User: The target is a bacterial ABM domain-containing protein, and the binder is a nanobody. How does the starting design sit on it?

Target sequence: MILIAKASFPPSSLKEAAKIFSRLPKLPATVKRHGPFFRFDEKGNFLYFSLFKFSEARISFEEKKFLLQRLQAFRDVPGFASSVEEWMNMEETLDAIKKGSADETARTGQP

Starting design: QVQLQESGGGLVQPGGSLRLSCAASGSIRRIEIMGWYRQDPGKGRELVALIYLDGEIDYAGSVKGRFTISRDNAKNTVYLEMSSLKPEDTAVYYCNAVILLPDRTYRDFWGQGTQVTVSS

Structure prediction before any mutation:
């Protein structure tokens, strides 16, 4: 399973955001990060992007704590907004398509 | 479009009990985490209890054994049963939820808070 973390914050909040980012806990051993990546929007705000690849299709208890920490660590940063998006890899997508087809049709025992 | 609505706060004597409720409404795909935080004036929010969709529970040490968190997934509602209340438990209690929205975005949401006051 893949989570994409996105955030935006004004330049006036950069120092505080960077401080909090430097203090985030280590990733669980089952999680690989690509990023962080940054750009500016049309208004000069910082845009943040990171991809987190999980070894399992379902978020474990330890990984849920990581998600909570990521969502809440910046709550007091002025103008900071964030989201985390759930994405599927190709195999997970094919499984979701198979389950959808099985739900729509009478089951016959076919794979 | 998601709203969290708290209820059940109030004034109670030391040793008393209260039951807080929080219902989530709106466009929701799944609620991964529900819980309670509390805040004294001039301080940050302190974790009280969390309950995960898979049934795991995490309590702050100061409330363990006195507070019980539970959730009703059919009603998208979390409860906090508080017993053996102490003056130190006086705070504004905030409902929190980590929610997967229909667009598959996780966000955290907060209620407006409910006052709990423990005094003789």
């Amino acid at each position: 399973m893949i989570l994409i973390a996105k955030a935006s914050f004004p330049p006036s909040s950069l120092k505080e955001a960077a401080k909090i980012f430097s203090r985030l806990p280590k990733l669980p051993a089952t999680v690989k990060r690509h990023g962080p990546f940054f750009r500016f929007d049309e208004k000069g705000n910082f845009l943040y992007f990171s991809l987190f690849k999980f070894s399992e299709a379902r978020i474990s208890f330890e990984e849920k704590k990581f998600l909570l920490q990521r969502l809440q660590a910046f709550r007091d940063v002025p103008g900071f907004a964030s989201s985390v998006e759930e994405w599927m890899n190709m195999e997970e997508t094919l499984d979701a398509i198979k389950k959808g087809s099985a739900d729509e049709t009478a089951r016959t025992g076919q794979p | 479009q998601v709203q969290l609505q708290e209820s059940g706060g109030g004034l109670v004597q030391p040793g008393g009990s209260l039951r807080l409720s929080c219902a989530a409404s709106g466009s929701i795909r799944r609620i991964e985490i529900m819980g309670w935080y509390r805040q004294d004036p001039g301080k940050g929010r302190e974790l009280v209890a969390l309950i995960y969709l898979d049934g795991e529970i995490d309590y702050a040490g100061s409330v363990k054994g006195r507070f019980t968190i539970s959730r009703d997934n059919a009603k998208n509602t979390v409860y906090l049963e508080m017993s053996s209340l102490k003056p130190e438990d006086t705070a504004v209690y905030y409902c929190n939820a980590v929610i997967l929205l229909p667009d598959r975005t996780y966000r955290d949401f907060w209620g407006q808070g409910t006052q709990v006051t423990v005094s003789s």

Expert: Every structure and binding effect described here is a computational prediction, not a measurement. Numbering runs sequentially along each chain, without an antibody scheme.

The nanobody covers a helical stretch of the target, F61 to Q72, and a strand, S82 to E86. Its CDR3 pairs with that strand, backbone to backbone, through R104 and Y106. Binder I33, Y52 and V98 rest on the helical face, while E32, D54 and D58 form salt bridges with the target's K64 and K65. Framework residues reach target Q72 and R75.

User: What does Y52R, in CDR2, do in the first round?

Expert: It ranks far lower than the start. The tyrosine lies against target F61, K64 and K65, whereas the arginine variant has no reliable placement. Trading a ring for a positive charge beside two lysines is a plausible cause.

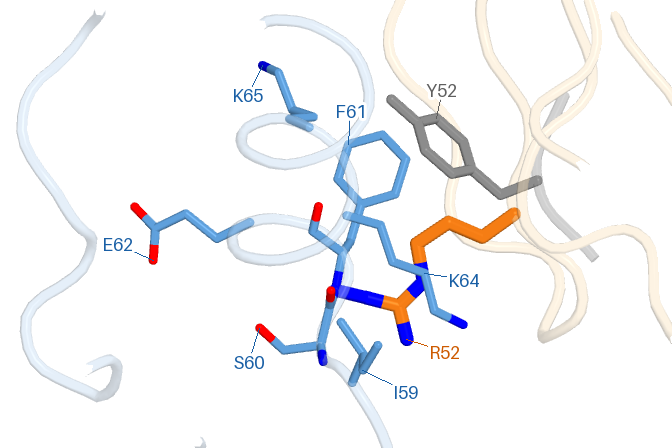
Y52R near target F61, K64 and K65, with the old side chain gray, the new one orange and target residues blue. In every panel, a dashed line is a polar contact in that particular model; some don't hold up in repeat predictions, and the text doesn't count them.

User: And L100F, in CDR3?

Expert: The ranking is essentially unchanged, so the start remains the best design so far. Leucine only grazes target E86, and phenylalanine makes fuller contact. Binder E56 gains a salt bridge to target K65, but binder R30 loses its bridge to E86 and approaches the like-charged K64, so the effects may cancel.

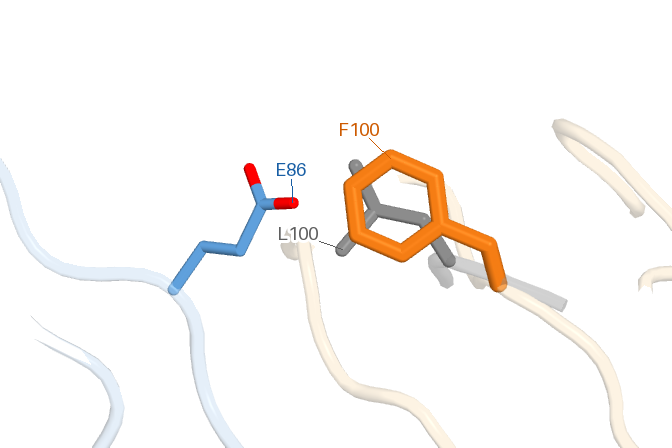
L100F beside target E86.

User: How does R104K, in the same loop, fare?

Expert: It comes out about level and is not kept. Lysine preserves the backbone hydrogen bond with target E86, but the salt bridges to E86 from this position and from binder R30 both disappear. Those bridges seem to count for little here.

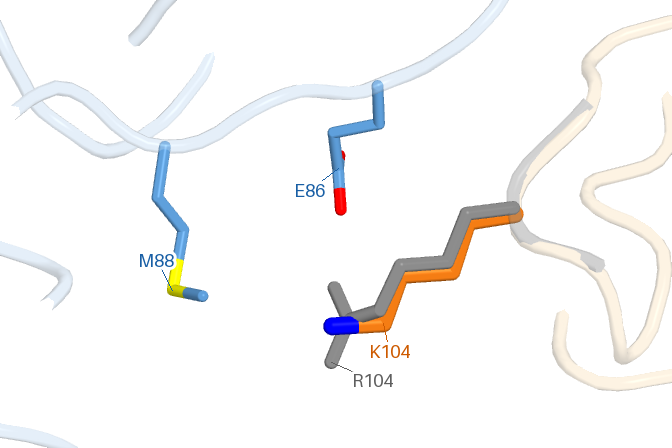
R104K with target E86 and M88.

User: What about D108F, further along CDR3?

Expert: The calculation strongly disfavors it. Aspartate only brushes target L71 and Q72, and with phenylalanine no dependable complex emerges. A rigid ring may be hard to fit against this part of the helix.

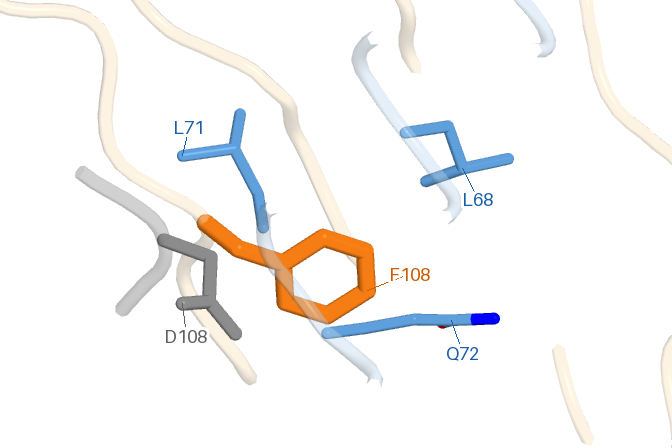
D108F near target L68, L71 and Q72.

User: What happens with E56L, in CDR2?

Expert: It outperforms the start in silico, giving a new best design so far. Both side chains lie against target F61, but leucine offers that aromatic ring a nonpolar partner in place of a charged one, which probably suits it better. Binder V98 also picks up contact with target L67.

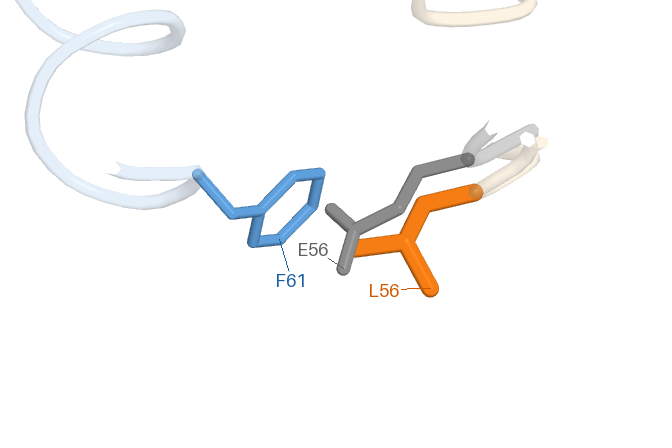
E56L beside target F61.

User: With L56 carried forward, how does V98Y in CDR3 do?

Expert: It ranks far below the best design so far. Valine nestles against target L67 and L71, while the tyrosine variant cannot be placed with confidence. The likely reason is too little room for a large ring against the helix.

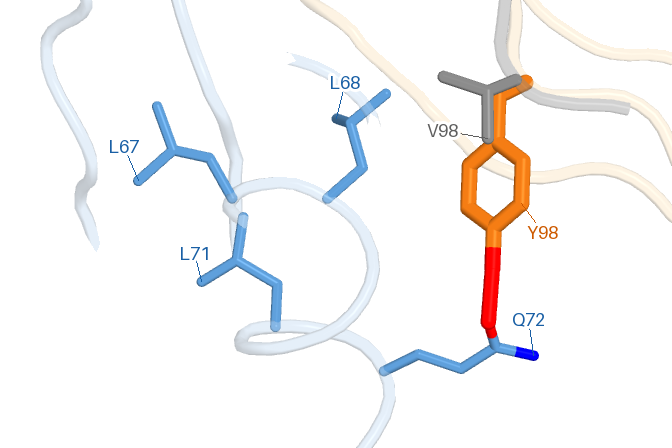
V98Y among target L67, L68, L71 and Q72.

User: And E32I, in CDR1?

Expert: This change underperforms in silico. Glutamate forms a salt bridge with target K64, whereas isoleucine finds no lasting partner. Binder R30 and L100 also lose their contacts with target E86. An acid appears to suit this spot, perhaps partly by positioning its neighbors.

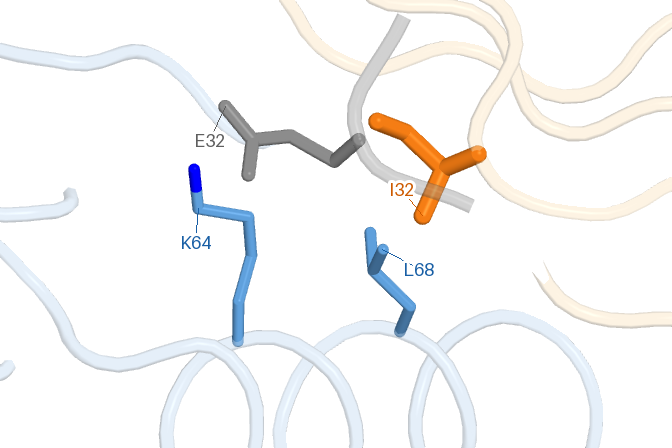
E32I near target K64 and L68.

User: What comes of Y106L, in CDR3?

Expert: It is heavily disfavored by the calculation. The tyrosine touches target L3, L67 and V84, pairs with V84 through the backbone and hydrogen-bonds to E86. Leucine leaves the binding arrangement uncertain, suggesting that a hydrophobic side chain alone cannot replace this flat, partly polar one.

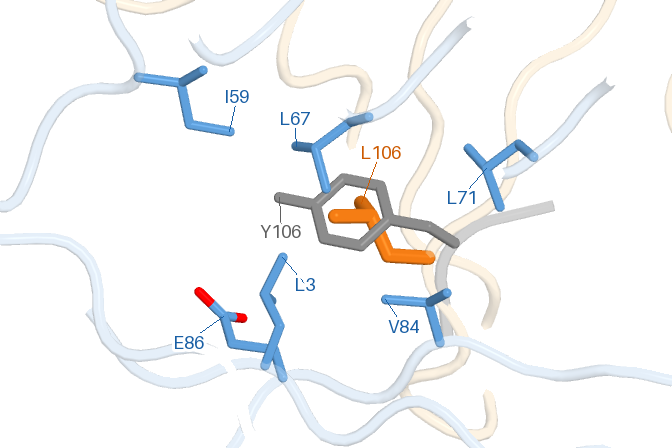
Y106L with target L3, L67, V84 and E86.

User: How about N96Q, at the base of CDR3?

Expert: The calculation rates it about the same, so N96 stays. Asparagine hydrogen-bonds to target Q72, while the longer glutamine only skims L68 and Q72. That bond seems dispensable, at least when another amide takes the position.

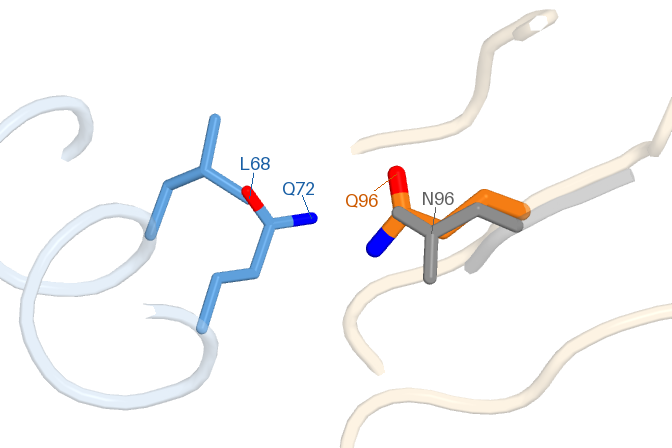
N96Q beside target L68 and Q72.

User: Where does T105L, also in CDR3, land?

Expert: It ranks lower than the best design so far. Threonine sits lightly against target S83, V84 and E85, and leucine makes firmer contact with E85. The contacts do not explain the drop, though threonine generally suits an extended backbone like this one.

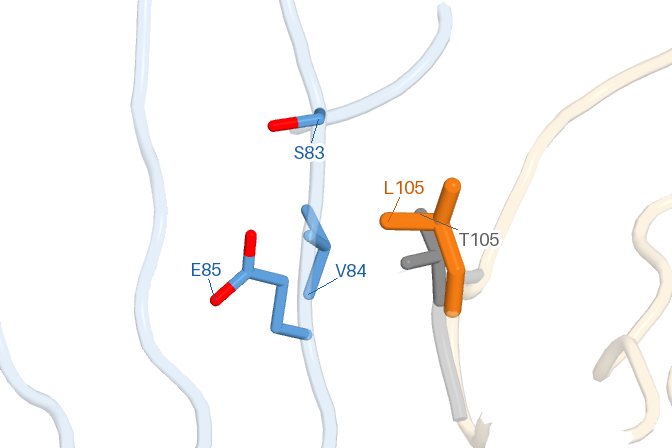
T105L along target S83, V84 and E85.

User: What does Y106R do?

Expert: It underperforms by a wide margin in silico. The tyrosine's contacts with target L3, L67, V84 and E86 give way to an unresolved interface. Arginine could in principle pair with E86, but its long, charged side chain probably fits poorly among the nonpolar residues.

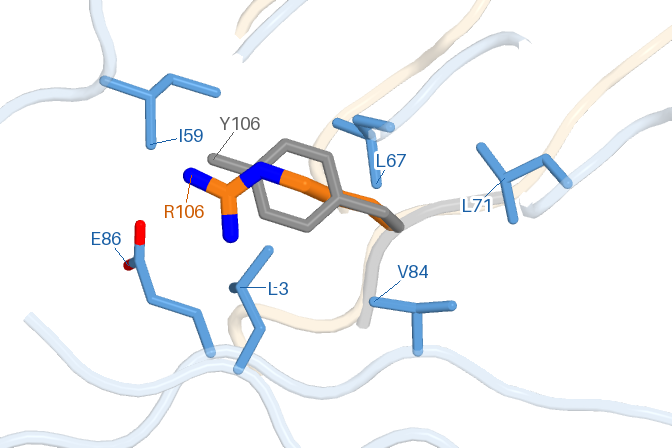
Y106R laid onto the earlier design's pose, with target L3, L67, V84 and E86.

User: And Y52F, back in CDR2?

Expert: It neither gains nor loses appreciably in rank, so Y52 is retained. Phenylalanine rests against target F61 and K64 just as tyrosine does, and binder R104 adds contact with target E86. In this design the ring appears to matter more than the hydroxyl.

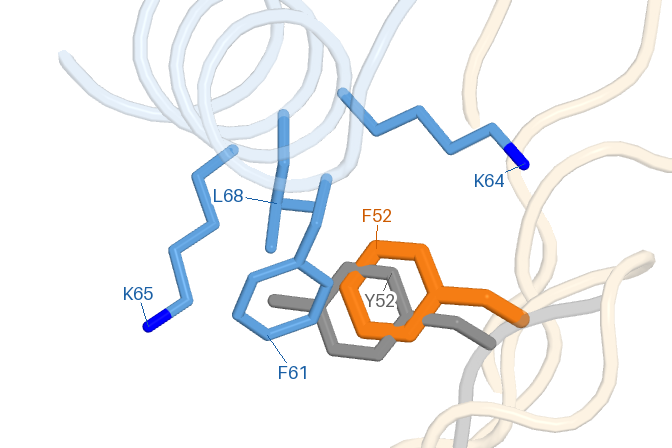
Y52F with target F61, K64, K65 and L68.

User: How does D108Y compare?

Expert: The calculation disfavors it. In the best design so far, aspartate lies against target L71, and tyrosine hardly reaches that residue. The framework gains contacts with target R75 and D76, but binder R30, Y52 and V98 lose theirs with E86, K64 and L67, respectively. As with phenylalanine, a ring here seems to unsettle the fit.

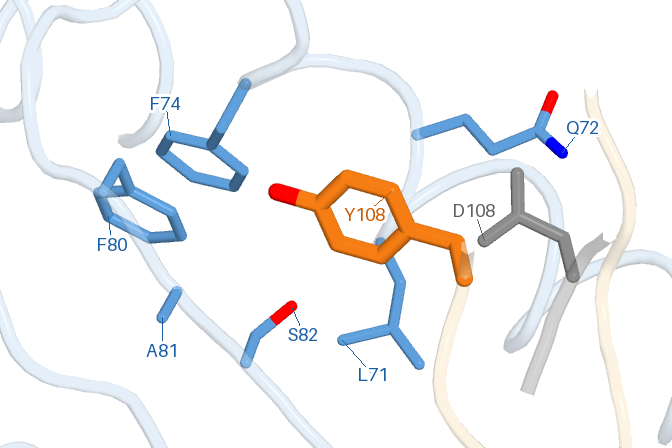
D108Y near target L71, Q72, F74 and S82.

User: What is the outcome for Y106H?

Expert: It ranks far higher and becomes the best design so far. Histidine keeps the backbone pairing with target V84, the hydrogen bond to E86 and the contact with L67, while giving up L3 and settling against E86. Binder Y37 and R45 gain contacts with target R75, although E32 loses its bridge to target K64 and V98 leaves L67.

Taken with leucine and arginine, this suggests that the site suits a flat ring able to hydrogen-bond, and that the smaller ring seats more comfortably.

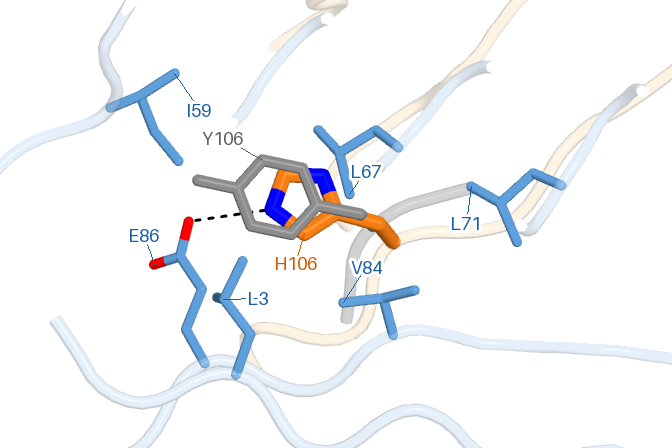
Y106H with target L3, L67, V84 and E86.

User: On the design with L56 and H106, what about D108M?

Expert: It is favored by the calculation and joins the best design so far. Aspartate contacts only target L71, while methionine extends across L71, Q72 and R75. The nanobody shifts: its E32 regains the bridge to target K64 and meets F61, while its R45 loses some contacts with target R75 and D76.

A flexible, nonpolar chain may follow this surface better than a rigid ring, although the rings were tested before H106 was present.

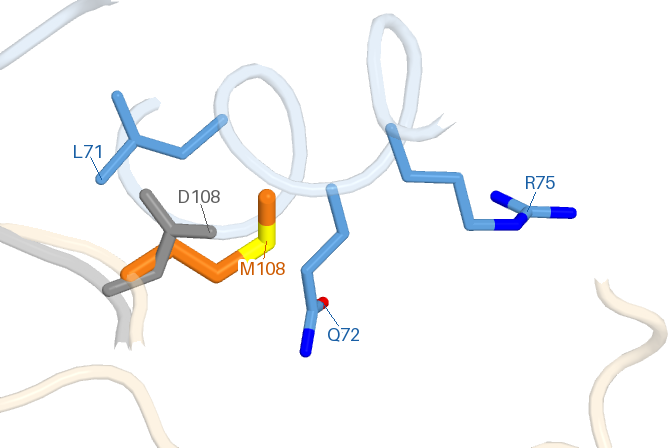
D108M beside target L71, Q72 and R75.

User: With M108 included, how does Y52L do?

Expert: Its rank falls sharply. The tyrosine now lies against target F61, K65 and Q69 and hydrogen-bonds to Q69, but the leucine variant yields no trustworthy arrangement. Since phenylalanine is tolerated in an earlier round and arginine is not, the aromatic ring is probably what this position needs.

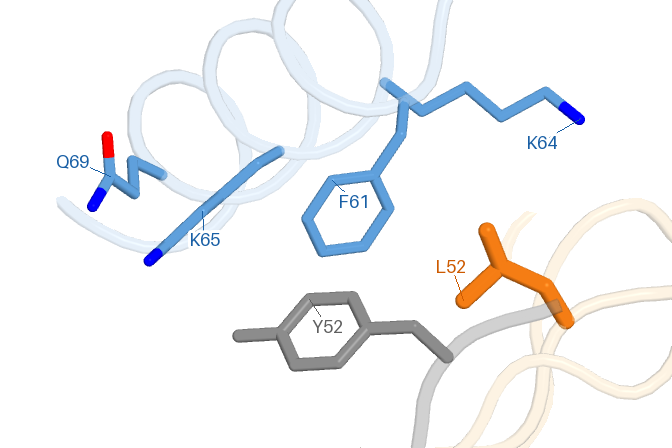
Y52L near target F61, K64, K65 and Q69.

User: And V98L?

Expert: It substantially underperforms the best design so far in silico. Valine now fits against target L68 and Q72, whereas leucine makes only glancing contact with K64, L67, L68 and L71. The nanobody moves, gaining contacts from its Y37 to target Q72 and from its L56 to F61, while its E32 slips off target F61 and L68. Together with the tyrosine result, this points to a tight size limit.

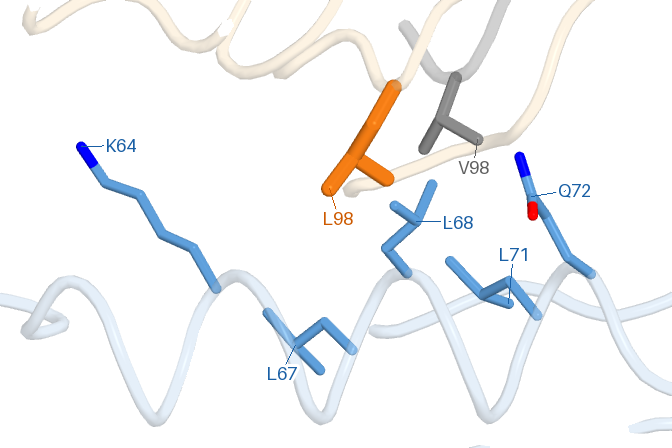
V98L among target K64, L67, L68, L71 and Q72.

User: Which design is best overall?

Expert: The one carrying E56L, Y106H and D108M. It ranks far higher than the start, and its interface is predicted with confidence.

Final design: QVQLQESGGGLVQPGGSLRLSCAASGSIRRIEIMGWYRQDPGKGRELVALIYLDGLIDYAGSVKGRFTISRDNAKNTVYLEMSSLKPEDTAVYYCNAVILLPDRTHRMFWGQGTQVTVSS

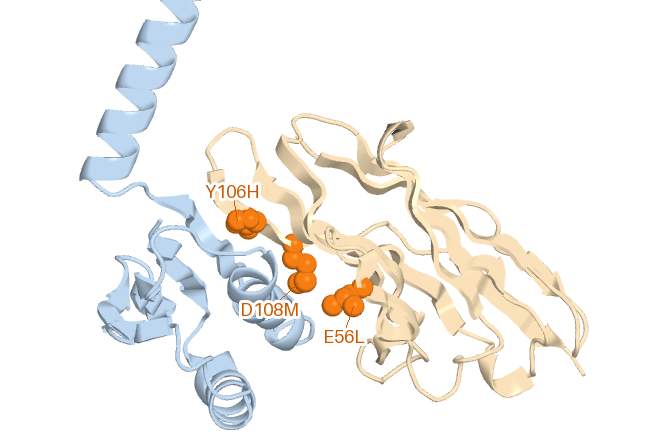
The whole final complex, with the target pale blue, the binder pale orange and the side chains that differ from the start as orange spheres.

User: What does this target want from a binder?

Expert: The predictions favor a CDR3 that pairs with the target's strand at V84 and E86 through binder positions 104 and 106. A small, polar ring does best at 106, with histidine well ahead of tyrosine, and threonine is preferred to leucine at 105.

Along the helical face, they favor an aromatic ring at binder 52 against target F61 and K65, a compact valine at 98 against L68 and Q72, an acid at 32 for K64, and a flexible methionine at 108 across L71, Q72 and R75. Leucine is preferred to glutamate at binder 56, although it has no steady target contact in the final model. Binder 96, 100 and 104 tolerate the substitutions tried, without gain.

The calculations argue against leucine or arginine at binder 52 or 106, larger side chains at 98, aromatic rings at 108, and replacing the acid at 32 with isoleucine. Here, predicted binding seems to depend more on matching each site's shape and chemistry than on adding hydrophobic bulk.